How can a small helical protein grip a surface made almost entirely of loops? That is the problem posed by this site on alkylmercury lyase. The loops present nonpolar side chains, prolines and glycines alongside charged groups and exposed backbone, so a binder has to cover greasy patches without stranding polar atoms that would otherwise bond to water. Every structure and outcome here is computed, and none rests on a binding measurement.

The target sequence: MEITIQSFDGCPNRDLLEQRLAQALNSCGGDVTIAHHSVETPEDAARVGFRGSPTVLIDGVDPFAEGHAFVGLACRVYRTADGPSGSPSVAQLRAAIKDATTGQGEGSAL

The starting binder: REEAYELLEFVLNQLEAIIERLKGNPKARRIIIKNTIKQGLHISVDPEVIELLRQLLQYVVQNGADSEKIREGIEKIKERLNELREQQ

Predicted structure:
């Protein structure tokens, strides 16, 4: 399983995502590779369809993509059980990792 | 409606954090600030908040992303948001 974190330098929520992801992965038995991809220009954001920083991709798929999501160089806002956040919750990340492990791609980028 | 106000307040807090963190790259900083204001416009429902956000966006587009001017704009919007939340 490869997890990619897309972010711009200076994003206030990159560390938050990394902390939550580490916690979510503690319950996961398996090899996980974490890669980091900097998105620093509007041209790069357009090229990769960047939905804001930070974005987490699991095997190249954004499990939190919503239909007409903004694409561009910006911060991203996630809805969690505890309200708005700059990162998915640990529970949301665990569910997304579990779905990817079982081969179900719900919430796909169609 | 309460959810929309909560979400906008979060976006404004992110905008405040960006001002501080991105001082070393003024071109990216300006673009990110502009796009964050646009996110605020997309989720706003109050006409006065929309007008304040529009004025702030126009300022950034025309003049750049001066930290003090942006903080002043955020403060005005937060004050209006507090009034709305008290009215229910």
């Amino acid at each position: 399983m490869e997890i990619t974190i897309q972010s711009f330098d200076g994003c206030p929520n990159r560390d938050l995502l990394e902390q939550r992801l580490a916690q979510a992965l503690n319950s996961c038995g398996g090899d996980v590779t974490i890669a980091h991809h900097s998105v620093e220009t509007p041209e790069d954001a357009a090229r990769v369809g960047f939905r804001g920083s930070p974005t987490v991709l699991i095997d190249g798929v954004d499990p939190f993509a919503e239909g007409h999501a903004f694409v561009g160089l910006a911060c991203r806002v996630y809805r969690t059980a505890d309200g708005p956040s700059g990162s998915p919750s640990v529970a949301q990340l665990r569910a997304a990792i579990k779905d990817a492990t079982t081969g179900q791609g719900e919430g796909s980028a169609l | 409606r309460e959810e929309a106000y909560e979400l906008l307040e979060f976006v404004l807090n992110q905008l405040e954090a960006i001002i501080e963190r991105l001082k070393g790259n003024p071109k990216a900083r300006r673009i990110i600030i502009k796009n964050t204001i646009k996110q605020g416009l997309h989720i706003s429902v109050d006409p006065e908040v929309i007008e304040l956000l529009r004025q702030l966006l126009q300022y950034v587009v025309q003049n750049g992303a001066d930290s003090e001017k942006i903080r002043e704009g955020i403060e005005k919007i937060k004050e209006r948001l507090n009034e709305l939340r008290e009215q229910q």

The binder meets the target with its first and second helices. Each variant is made from the incumbent, the best design so far, and compared with it. All mutations are in the binder, and target residues are identified as such.

What does E6V+R21Y do? Both positions are on the first helix, where E6 rests on target P84 and R21 lies against target G10 and P12.

Prediction: binding is essentially unchanged, and the starting design stays. V6 and Y21 keep the same partners, while small gains on the second helix accompany small losses elsewhere. These contacts may depend more on nonpolar surface than on charge.

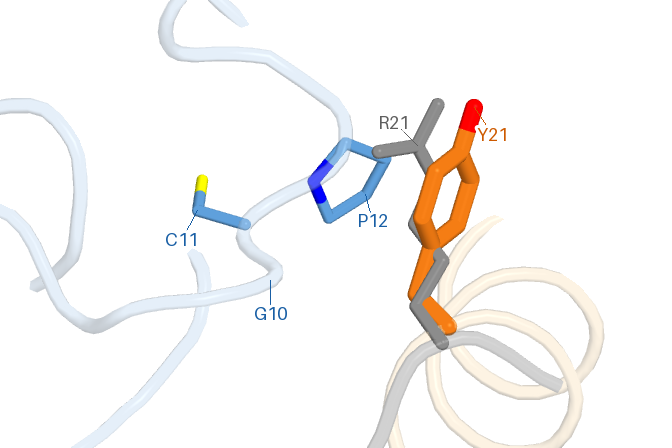
R21Y beside target G10, C11 and P12, with the old side chain gray, the new one orange and target residues blue. Here and below, any dashes link polar atoms that lie close in one sampled model; the text goes by what most predictions agree on, which may be fewer bonds.

How does I31T fare? On the second helix, I31 touches target P42 and L73.

Prediction: there is no real change in binding. The smaller, more polar threonine reaches both partners, which suggests that a fully nonpolar side chain is not required here.

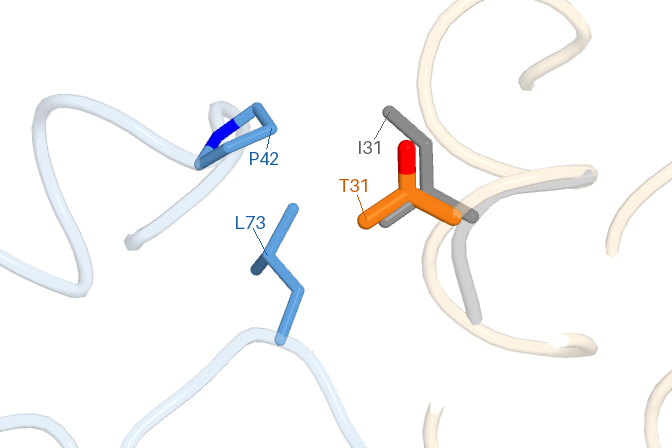
I31T with target P42 and L73.

What about I31Y, which puts an aromatic ring in place of the same isoleucine next to target P42 and L73?

Prediction: binding again stays about level. Tyrosine keeps target P42 but loses L73. A position that accepts both threonine and tyrosine is probably not tightly enclosed.

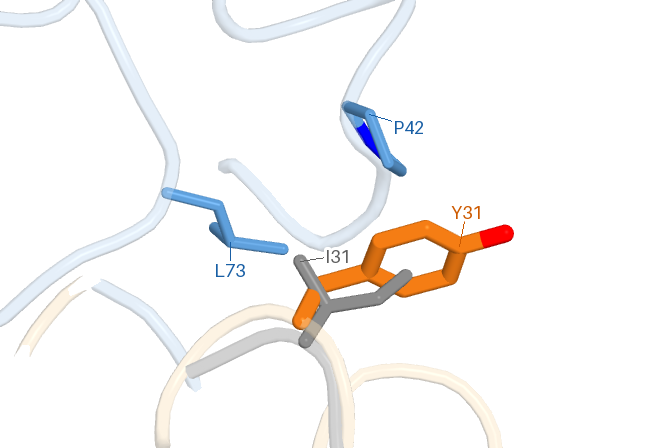
I31Y with target P42 and L73.

What follows from E3Y+F10M on the first helix? E3 forms a salt bridge with target R79, and F10 lies across target V77, P84, S85 and G86.

Prediction: the pair reduces binding. Y3 replaces the salt bridge with packing against target R79 and P84, and M10 no longer reaches target G86. This variant alone cannot show which mutation is responsible.

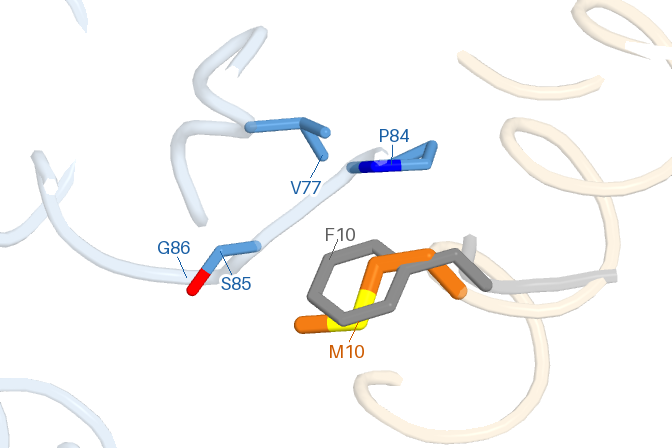
F10M with target V77, P84, S85 and G86.

What does F10I do by itself? It exchanges the ring that spans target V77 and P84 through G86 for a branched aliphatic group.

Prediction: binding is reduced. Isoleucine holds target V77 and P84 but loses S85 and G86. Being hydrophobic seems insufficient, since a broad, flat ring covers loop backbone that a shorter side chain misses.

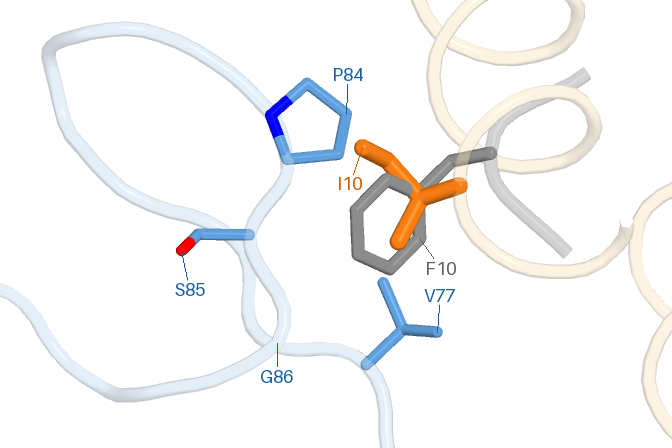
F10I with target V77, P84, S85 and G86.

How does L22N compare? L22, on the first helix, touches target F8 and G10.

Prediction: binding is much the same. Asparagine makes no lasting contact with the target, so the leucine's contacts appear to contribute little.

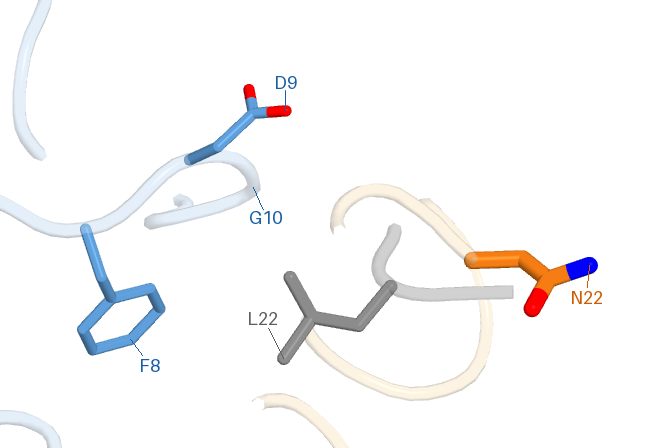
L22N near target F8, D9 and G10.

What happens with L22F+I32M? L22 touches target F8 and G10, while I32 on the second helix sits against target F8 and L73.

Prediction: binding is greatly reduced. No reliable bound arrangement emerges, leaving no new contacts to interpret. Crowding around target F8 is conceivable, but the two mutations cannot be separated.

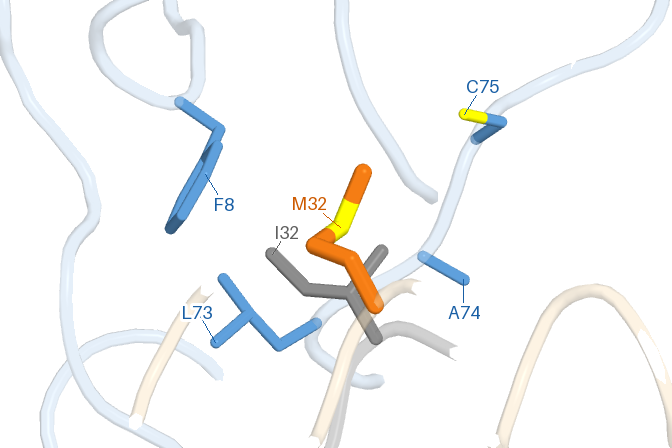
I32M with target F8, L73, A74 and C75.

What is the effect of I32T alone, at that same contact with target F8 and L73?

Prediction: this mutation reduces binding. Threonine retains target F8 but touches A74 in place of L73, which the binder's N35 now leans on. The swap that is tolerated at position 31 is costly here, probably because it removes carbon and brings a hydroxyl into a nonpolar patch.

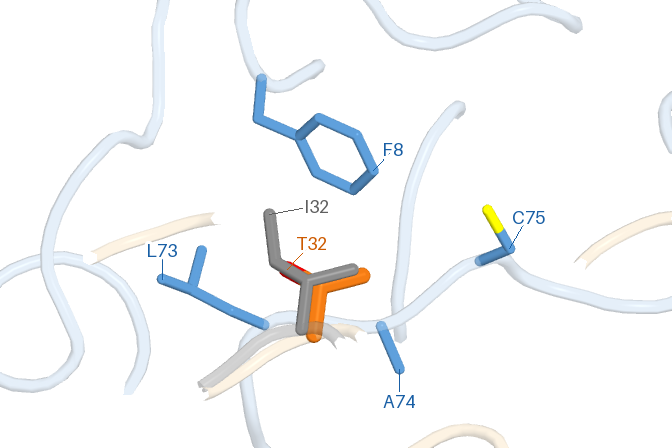
I32T with target F8, L73, A74 and C75.

Where does I32W+N35V lead? I32 contacts target F8 and L73. One helical turn along, N35 touches target F70 and hydrogen-bonds to the backbone of target L73.

Prediction: binding is reduced. Tryptophan spreads over target F8, L73, A74 and C75, while valine touches only target A74 and cannot make the hydrogen bond. The binder's I18, L22 and I31 also lose contacts, though its R21 gains a salt bridge to target D15. Either the added bulk or the missing bond could be responsible.

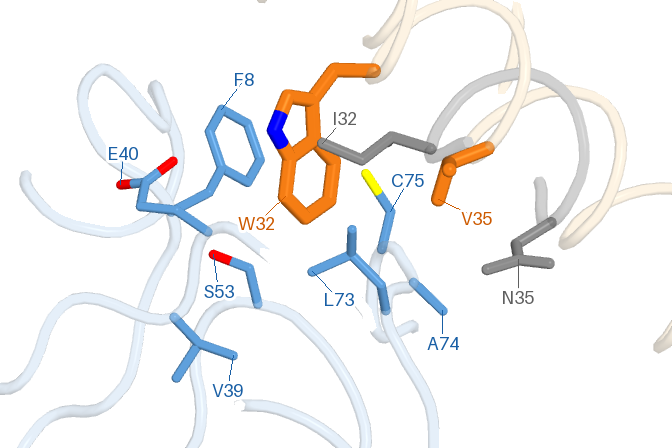
I32W+N35V with nearby target residues, including F8, L73, A74 and C75.

What does Q39N bring? Q39, on the second helix, hydrogen-bonds to the backbone of target C75, and asparagine offers the same amide on a shorter side chain.

Prediction: binding is improved, and this variant becomes the incumbent. N39 keeps the bond and also meets target F70. Nearby, the binder's T36 and H42 gain hydrogen bonds to the backbone of target C75 and H68, respectively, and its N35 reaches target A74, although L22 loses target F8. The shorter amide may let the helix settle closer to the loop.

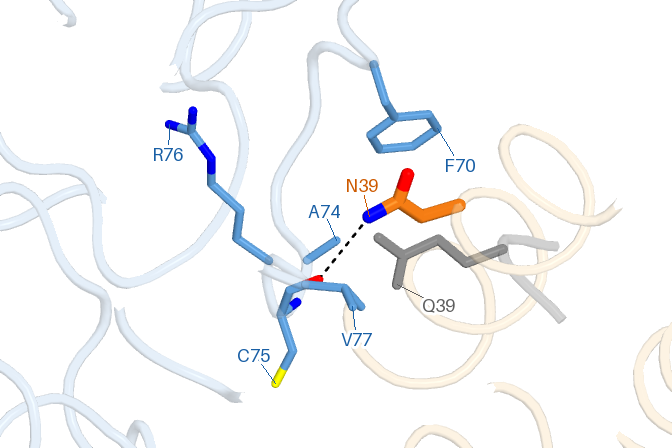
Q39N with target F70, A74, C75, R76 and V77.

How does R21Y+I31V fare on this background? R21 now hydrogen-bonds to the backbone of target G10 and C11 as well as touching G10 and P12, and I31 contacts target P42 and L73.

Prediction: the combination reduces binding. Tyrosine keeps the packing without the hydrogen bonds, and valine loses target P42. R21Y was part of a neutral variant earlier, so arginine may matter more once it makes these bonds, but I31V could also account for the loss.

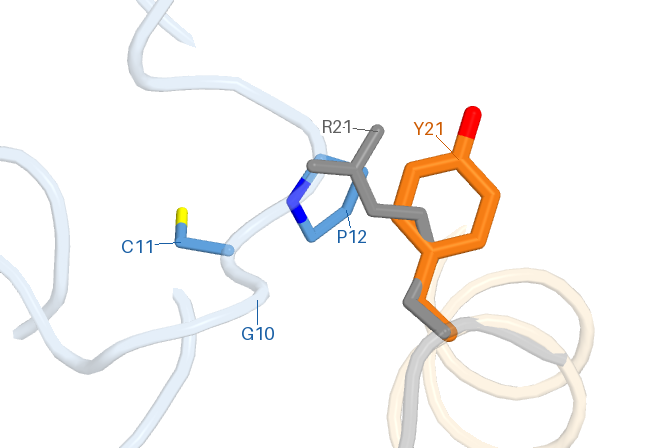
R21Y with target G10, C11 and P12.

What about F10V, at the ring covering target V77, P84, S85 and G86?

Prediction: binding is reduced. Like isoleucine, valine reaches only target V77 and P84. The first helix gains some contacts, but the binder's N39 and H42 lose their backbone hydrogen bonds. The ring may therefore help position the whole binder.

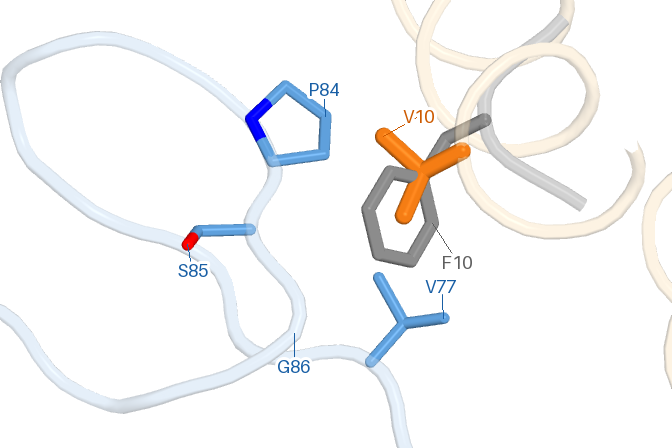
F10V with target V77, P84, S85 and G86.

What does F10M+I18V do? F10 covers target V77 and P84 through G86, while I18, farther along the first helix, touches target C75.

Prediction: reduced binding is the result. Methionine again misses target G86, and V18 touches target F8 instead of C75. Despite new contacts from the binder's E3 and Q14, its N39 and H42 lose their hydrogen bonds. The pattern resembles F10V, although I18V may contribute.

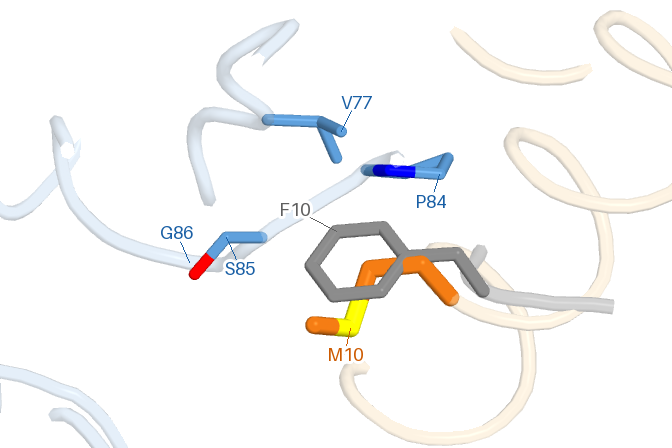
F10M with target V77, P84, S85 and G86.

How does I32A compare? It leaves a methyl group where isoleucine meets target F8 and L73.

Prediction: binding is sharply reduced, and no credible complex is obtained. Taken with the milder loss from threonine, this suggests that the patch needs substantial nonpolar filling. The tryptophan and methionine variants give no sign that more bulk helps, though each carries another mutation.

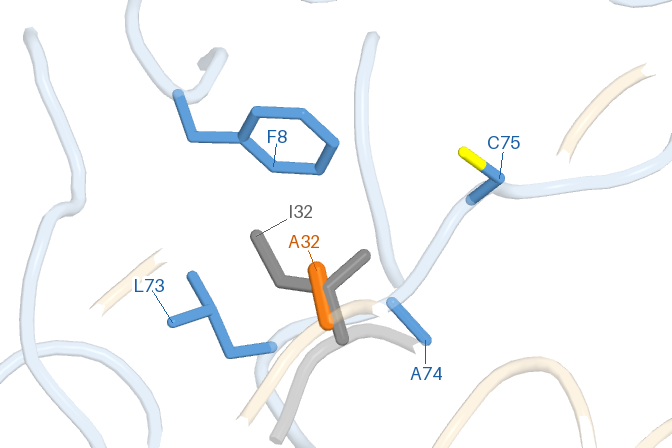
I32A with target F8, L73, A74 and C75.

What does E3Y do alone? In the incumbent, E3 has no persistent contact with the target, its earlier salt bridge being absent.

Prediction: binding is improved, and Y3 joins N39 in the new incumbent. The ring lies against target R79, G83 and P84, plausibly extending the surface covered by the binder's F10. This points to F10M as the liability in E3Y+F10M, although the background has since changed.

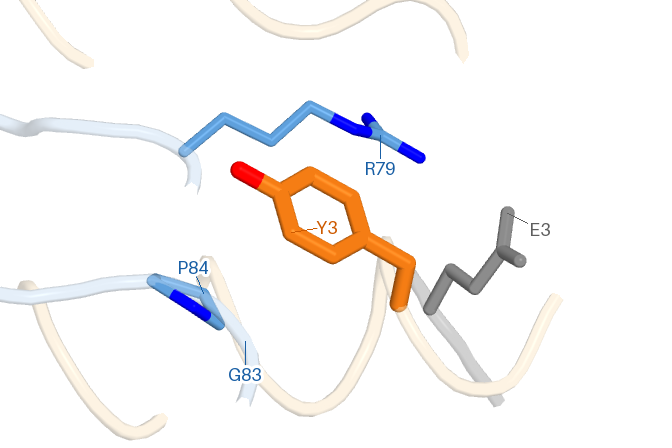
E3Y with target R79, G83 and P84.

What comes of A28K+V45E? A28 is on the second helix and V45 in a loop beyond it, and neither steadily touches the target.

Prediction: the pair improves binding, and both mutations are carried forward. K28 lies along target F8, hydrogen-bonds to the backbone of target D9 and forms a salt bridge with target E40. E45 makes no lasting contact, and the binder's R21 loses its bond to target G10. Lysine's hydrocarbon stem and charged tip suit these surroundings, but without either single mutation the gain belongs to the pair.

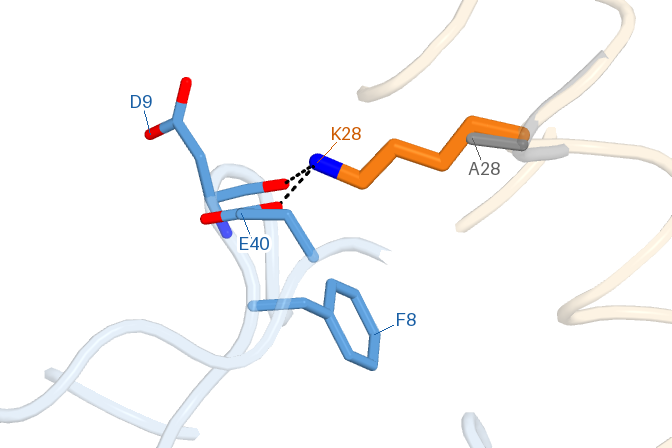
A28K with target F8, D9 and E40.

What happens with V11Y? V11 sits on the first helix without a stable target contact.

Prediction: binding is greatly reduced. Tyrosine reaches target H68 and V77, and a few other contacts appear, but the binder's R21, N35 and T36 lose packing against target G10, F70 and C75, respectively. The ring may disturb how the helices sit, though the contacts do not fully explain so large a loss.

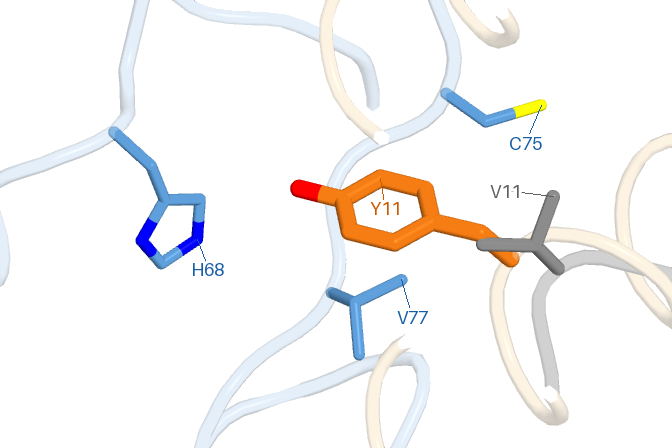
V11Y with target H68, C75 and V77.

How does Q14W fare? In the incumbent, Q14 on the first helix hydrogen-bonds to target N13.

Prediction: there is a large reduction in binding. Tryptophan touches target F8, C11, P12 and C75, but the hydrogen bond is gone, the binder's A17 and I18 lose target P12, and I18 also loses target C75. The bulky ring probably displaces neighbors that already fit.

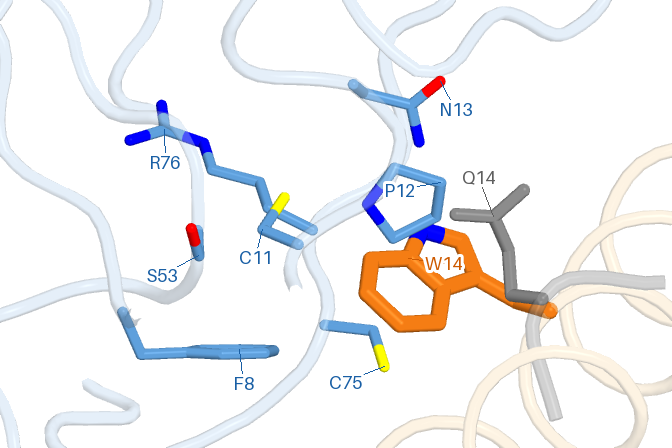
Q14W with surrounding target residues, including F8, C11, P12, N13 and C75.

What is the effect of A17T+R29M? A17 on the first helix rests against target P12, while R29 on the second has no regular target partner.

Prediction: binding is reduced, and the incumbent stays. T17 still touches target P12, but the binder's R21 no longer does, and M29 makes no steady contact. Threonine may crowd the proline, although an effect of R29M cannot be excluded.

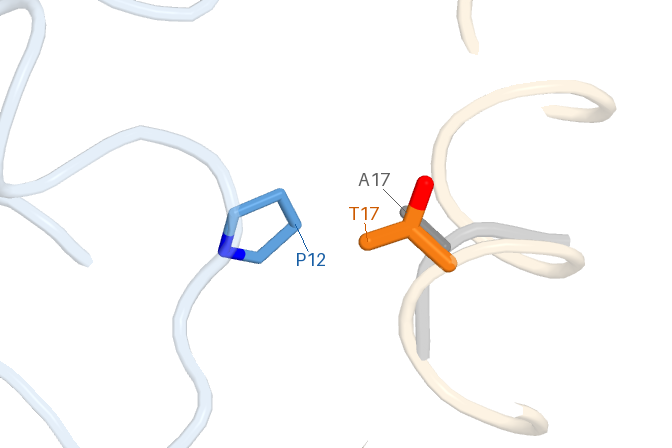
A17T with target P12.

The best design overall is E3Y+A28K+Q39N+V45E. Its predicted binding is greatly improved over the start, and its interface is modelled with confidence.

Its sequence: REYAYELLEFVLNQLEAIIERLKGNPKKRRIIIKNTIKNGLHISEDPEVIELLRQLLQYVVQNGADSEKIREGIEKIKERLNELREQQ

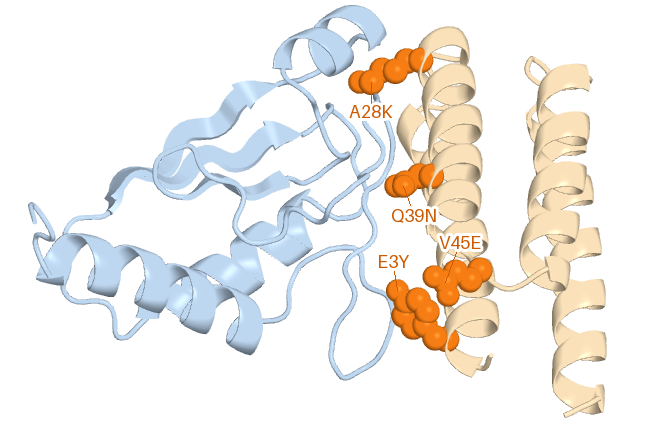
The final complex, with the target pale blue, the binder pale orange and side chains that differ from the start shown as orange spheres.

What, then, does this target want from a binder? The predictions favor two nonpolar anchors: phenylalanine at binder position 10, spread over target V77 and P84 through G86, and isoleucine at 32, against target F8 and L73. Tyrosine at 3 extends the first of these toward target R79 and G83.

Around the anchors, the models favor polar side chains that reach exposed loop backbone. A short amide at 39 bonds to target C75, supported by the binder's N35, T36 and H42, while R21 bonds to target C11. Lysine at 28, tested only together with glutamate at 45, complements target F8, D9 and E40. Positions 22 and 31 tolerate some substitution.

The changes to avoid, on these predictions, are aliphatic replacements at 10, smaller or more polar residues at 32, and large rings at 11 or 14, where new contacts come at the expense of existing ones.